The starting design is a nanobody modelled against an acylphosphatase from Alphaproteobacteria, lying across two helices and the loops beside them. All structures and binding outcomes described here come from computation rather than measurement.

Target sequence: MSVRVIVRGHVQGVGFRAWTAATARSYQLSGWVRNRSDGTVEAIFHGDKDDVSAMLEACEDGPLAARVQAIDTETIDSGQIEPGFRQKPTLMTA

Starting nanobody: EVQLQASGGGFVQPGGSLRLSCAASGAISGPNGVGWFRQAPGKEREFVSAISNFGGVTHYYADSVKGRFTISRDNSKNTVYLQMNSLRAEDTATYYCAWQVIDPVRGRVTYWGQGTQVTVSS

Residues are numbered sequentially along each chain, without an antibody numbering scheme. The binder's framework covers the target's loops: F37 and F47 rest against L64, F47 and Y60 reach A65, Y60 lies along G13 and V14 while hydrogen bonding to the G15 backbone, and E44 pairs with R67. In CDR2, F54 covers the target's helical residues A18, W19 and A22. In CDR3, Q100 touches L64 and hydrogen bonds to the G62 backbone, I102 meets W19 and T23, P104 meets S26, and R108 lies against A58 and forms a salt bridge with D61. Each variant is compared with the parent sequence, the best design up to that point.

The pairing of G33→W in CDR1 with F54→V in CDR2 is likely a setback. Where glycine only grazes the target's L64, tryptophan reaches W19, P63 and L64. Valine keeps A18 and A22 but falls short of W19. The binder's Q100 gains a hydrogen bond to W19, while Y60 loses its bond to G15. The added bulk may shift the binder, though neither change can be blamed alone.

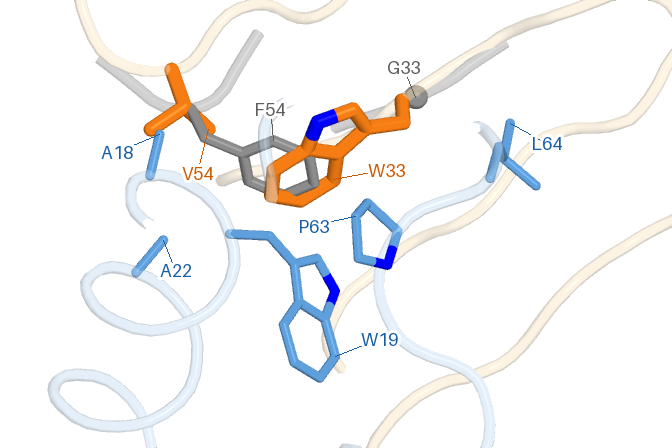
G33→W and F54→V beside the target's A18, W19, A22, P63 and L64, with old side chains gray, new ones orange and target residues blue. These views use one predicted model apiece and draw its polar contacts as dashes; the description keeps to bonds found in a majority of the models.

Here G35→L in CDR1 is examined. Predicted binding to the target is greatly diminished by it. The glycine sits just within reach of the target's L64, and with leucine no reliable bound arrangement emerges. There may simply be no room for a side chain.

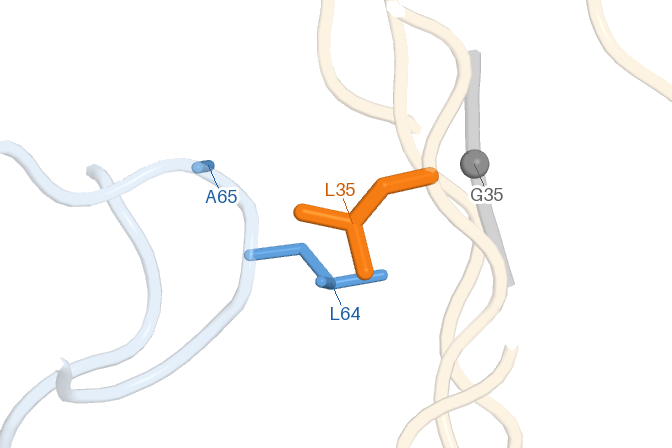
G35→L laid onto the parent's pose, near the target's L64 and A65.

For the variant with G33→W and F54→D, the predicted strength of binding shrinks sharply. The model cannot place it with confidence. Since it differs from the earlier tryptophan variant only at position 54, aspartate appears less acceptable than valine, plausibly because it brings charge to the nonpolar patch formed by the target's A18, W19 and A22.

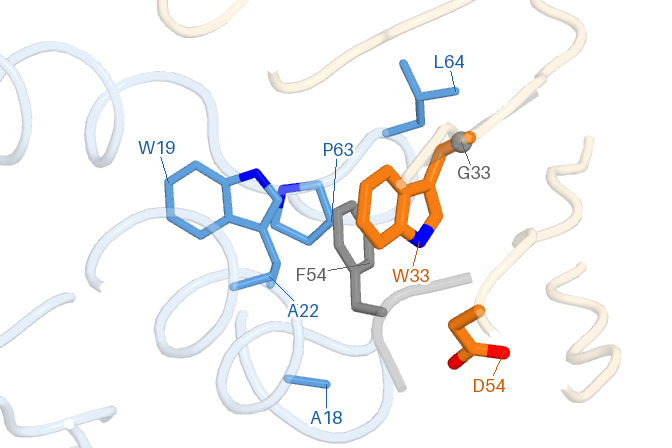
G33→W and F54→D laid onto the parent's pose, with the target's A18, W19, A22, P63 and L64.

Q100→L in CDR3 is likely a major setback. Glutamine both touches the target's L64 and hydrogen bonds to the G62 backbone. Leucine is similar in size but has no polar group to make that bond, which may be why its complex is left uncertain.

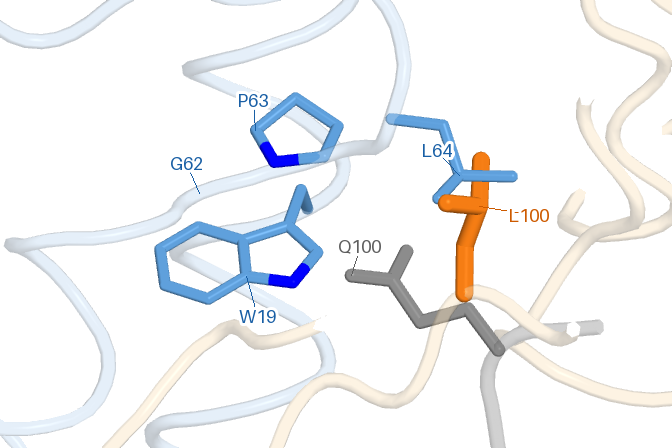
Q100→L laid onto the parent's pose, among the target's W19, G62, P63 and L64.

Here Q100→Y is examined. Binding is predicted to be much diminished, again without a dependable pose. Tyrosine can hydrogen bond, but its rigid ring holds the polar group farther out. Together, the two changes suggest that the site beside the target's G62 needs glutamine's shape as well as its polarity.

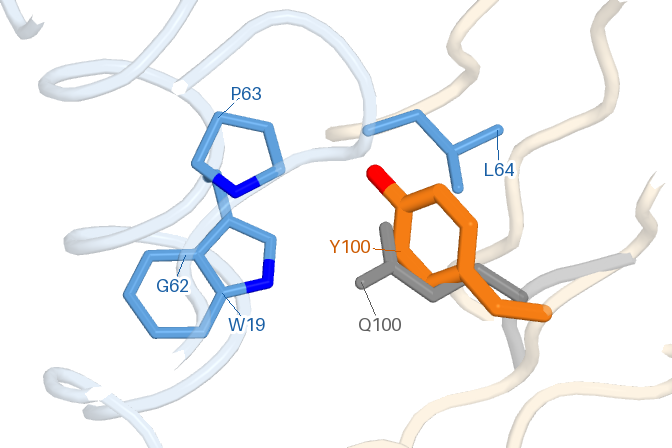
Q100→Y with the target's W19, G62, P63 and L64.

For the V34→D variant in CDR1, the expected strength of binding falls steeply. Valine has only marginal contact with the target's L64, and the variant finds no convincing placement, so contacts explain little. This position usually faces a nanobody's core, where a charge could disturb the fold.

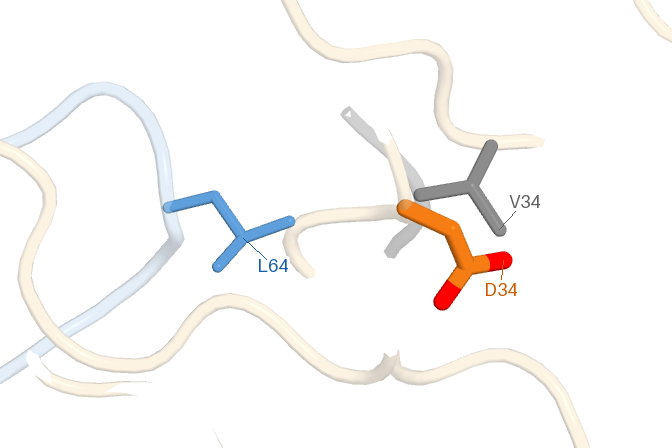
V34→D laid onto the parent's pose, near the target's L64.

Combining A98→Y and D103→H in CDR3 is likely a step backward. Tyrosine makes fuller contact with the target's L64 than alanine does, and histidine, like aspartate, only brushes S26. The binder's P31 also gains A22, and Q100 bonds to W19. These contacts do not explain the decline, and the two changes cannot be separated.

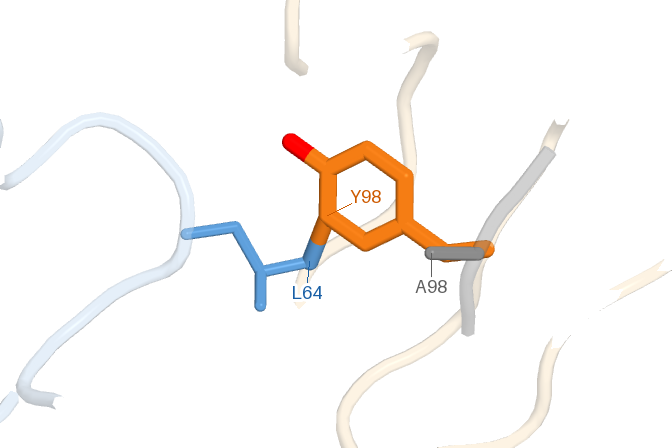
A98→Y beside the target's L64.

Here R108→H in CDR3 is examined. Predicted binding is greatly enhanced by it. Arginine's salt bridge with the target's D61 disappears, but histidine keeps A58, settles against W19 and hydrogen bonds to it, while its backbone bonds to Y27. The binder's I102 also gains A22. A compact ring seems to suit this space between the helices better than a long, charged chain. H108 enters the parent sequence.

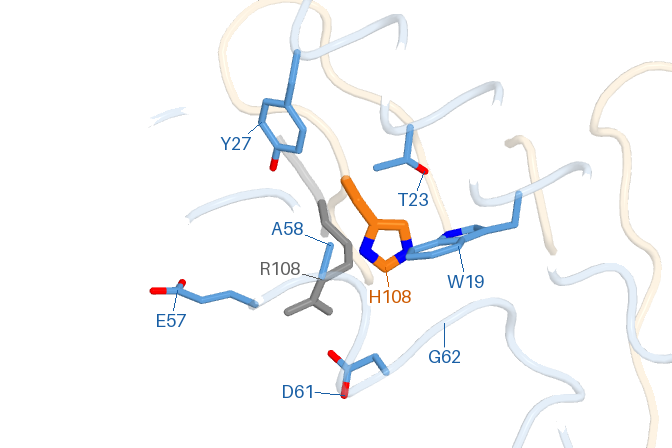
R108→H among the target's W19, T23, Y27, E57, A58, D61 and G62.

For the G35→H variant, the computed strength of binding drops sharply. As with leucine, no trustworthy complex forms. That polar and nonpolar side chains fare alike points to size, with glycine probably leaving space for the target's L64.

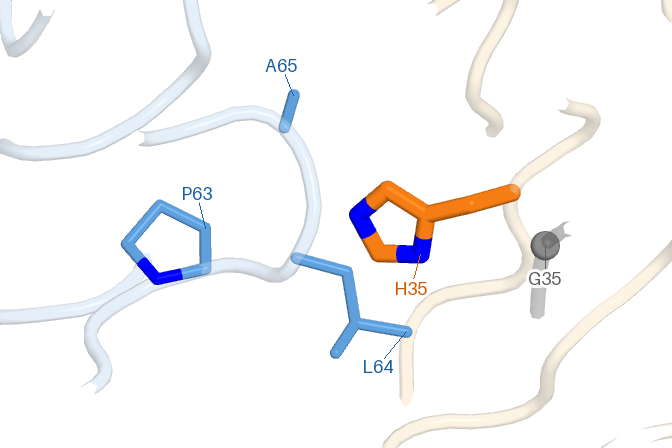
G35→H near the target's P63, L64 and A65.

A50→S in CDR2 is likely a wash. Serine touches the target's L64 just as alanine does, and the binder's Y60 recovers a contact with G13. The small hydroxyl appears tolerated without adding much, and the parent sequence stays as it is.

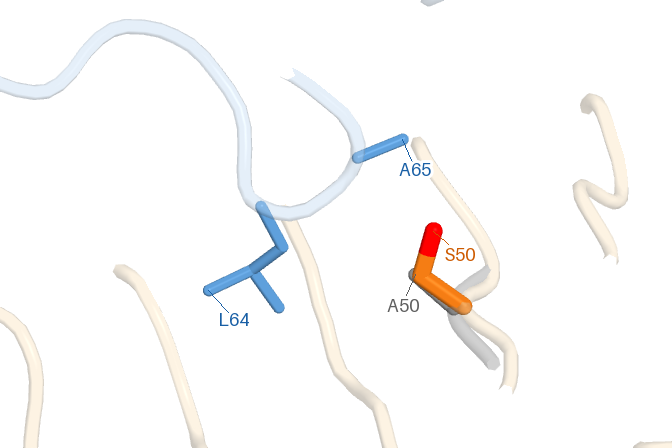
A50→S beside the target's L64 and A65.

Here G33→V is examined. Binding is expected to be strongly diminished. Valine makes closer contact with the target's L64, but the binder's F47 and A50 lose theirs. H108 exchanges its hydrogen bond to W19 for one to D61, and G107 gains a backbone bond to Y27. The branched side chain seems to push L64 out of its seat.

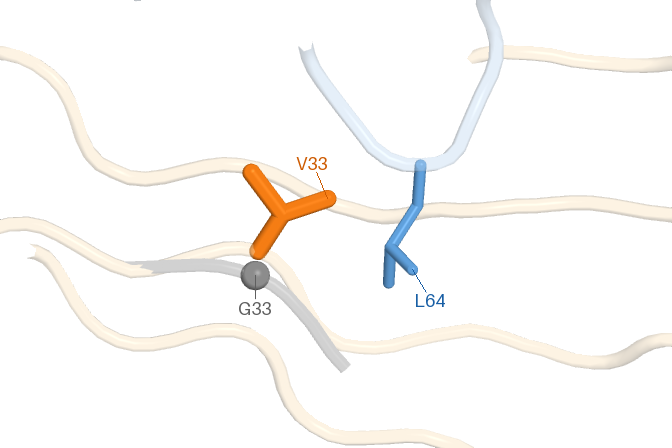
G33→V beside the target's L64.

For the variant with A50→S and F54→Y, the predicted strength of binding grows. Serine retains the target's L64. Phenylalanine in the current parent touches A18 and W19, whereas tyrosine also covers A22. The binder's P31 gains A22 too, while E44 loses its salt bridge with R67. Because A50→S alone makes little difference, the gain probably comes from the tyrosine ring spanning more of the helix. Both changes are carried forward.

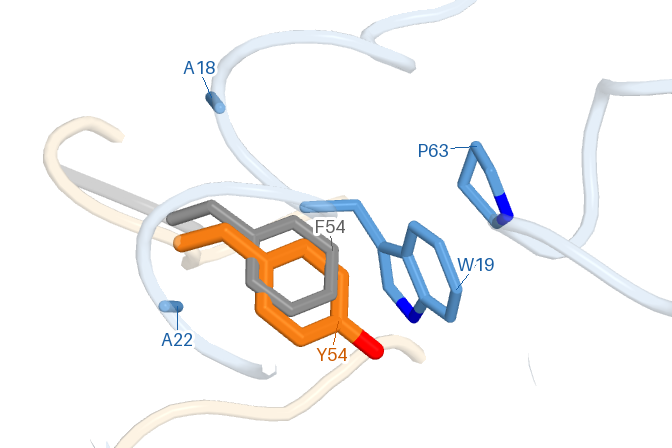
F54→Y with the target's A18, W19, A22 and P63.

T110→R in CDR3 is likely neutral. Threonine scarcely reaches the target's L64, whereas arginine lies against D61 and L64 and hydrogen bonds to the G62 backbone. The bridge from the binder's E44 to R67 also returns. The cost of confining a flexible, charged side chain may offset these additions, and the change is not kept.

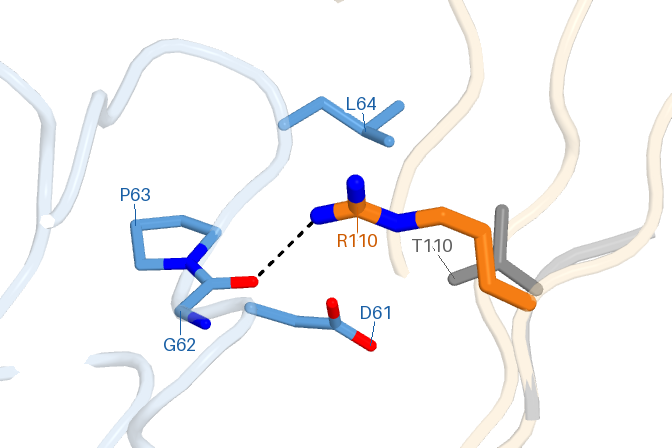
T110→R with the target's D61, G62, P63 and L64.

Here T110→I is examined. Modelled binding is enhanced by it. Isoleucine also reaches the target's D61 and L64, although the binder's Q100 loses touch with P63. It keeps threonine's branched shape and adds nonpolar surface, presumably covering L64 without arginine's costs. I110 joins the parent sequence.

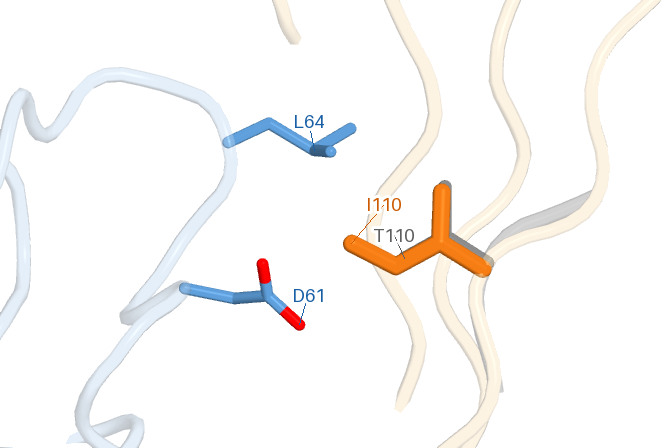
T110→I against the target's D61 and L64.

For the H108→P variant, the predicted strength of binding shrinks. Proline touches the target's W19, T23, Y27 and A58, but histidine's contact with D61 and its backbone hydrogen bond to Y27 are gone. The binder's I110 also loses D61. Proline has no backbone NH to donate and constrains the loop, either of which could account for the decline.

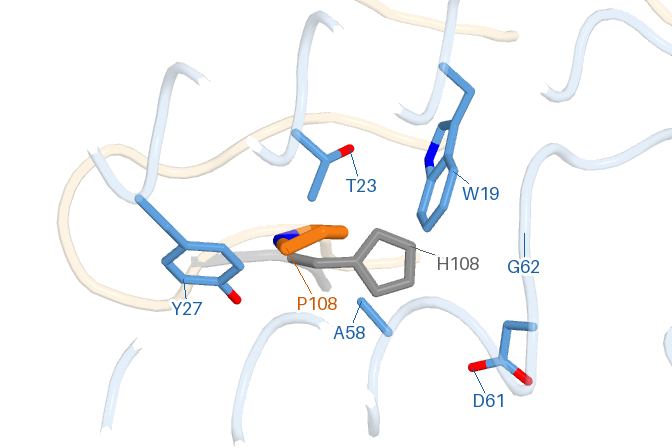
H108→P among the target's W19, T23, Y27, A58, D61 and G62.

G55→D in CDR2 likely makes little difference. Aspartate touches the target's A18 more fully than glycine does, while the binder's Y54 loses A22. The gain and loss may cancel, and the parent sequence is retained.

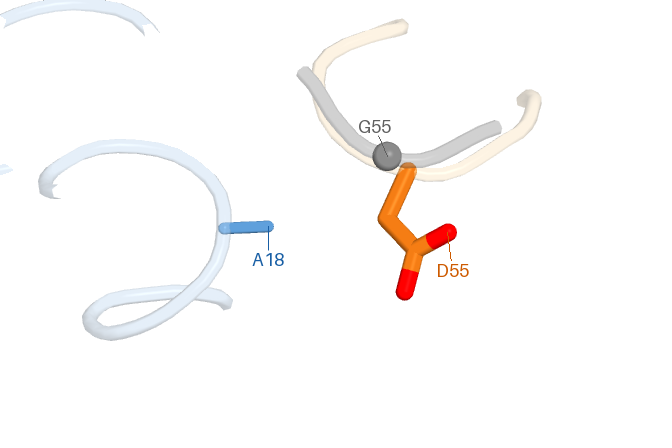
G55→D beside the target's A18.

The best design overall carries A50→S, F54→Y, R108→H and T110→I. It is predicted to bind far better than the starting nanobody, with a confidently modelled interface.

Final nanobody: EVQLQASGGGFVQPGGSLRLSCAASGAISGPNGVGWFRQAPGKEREFVSSISNYGGVTHYYADSVKGRFTISRDNSKNTVYLQMNSLRAEDTATYYCAWQVIDPVRGHVIYWGQGTQVTVSS

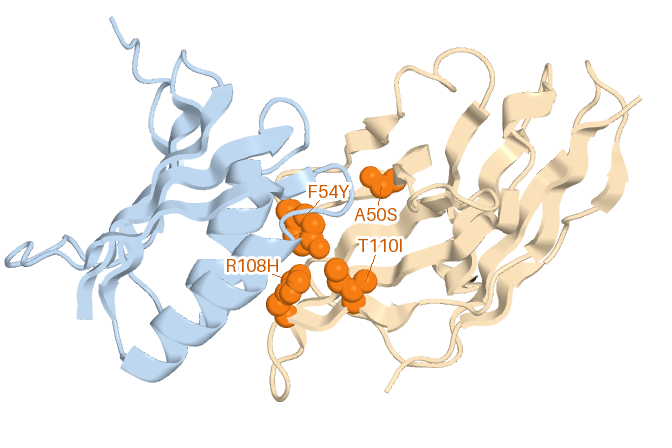
The final complex, with the target pale blue, the binder pale orange and the side chains that differ from the start as orange spheres.

The predictions favor a binder that surrounds the target's L64 without crowding it. The binder's F37 and F47 supply aromatic surfaces there, position 50 accepts a small alanine or serine, and position 110 prefers nonpolar isoleucine. Glutamine at 100 ties this cluster to the target's G62 backbone, while Y60 holds the neighboring loop at V14 and G15. Along the helices, the predictions favor tyrosine at 54 over the target's A18, W19 and A22, isoleucine at 102 against A22 and T23, and histidine at 108 beside W19, with its backbone free to bond to Y27.

They disfavor larger residues in place of the binder's G33 and G35, aspartate at 34 or 54, leucine or tyrosine at 100, and proline at 108. Salt bridges to the target's D61 and R67 appear dispensable, and extra contacts alone do not assure a gain. Close fit and well-placed hydrogen bonds seem to matter more.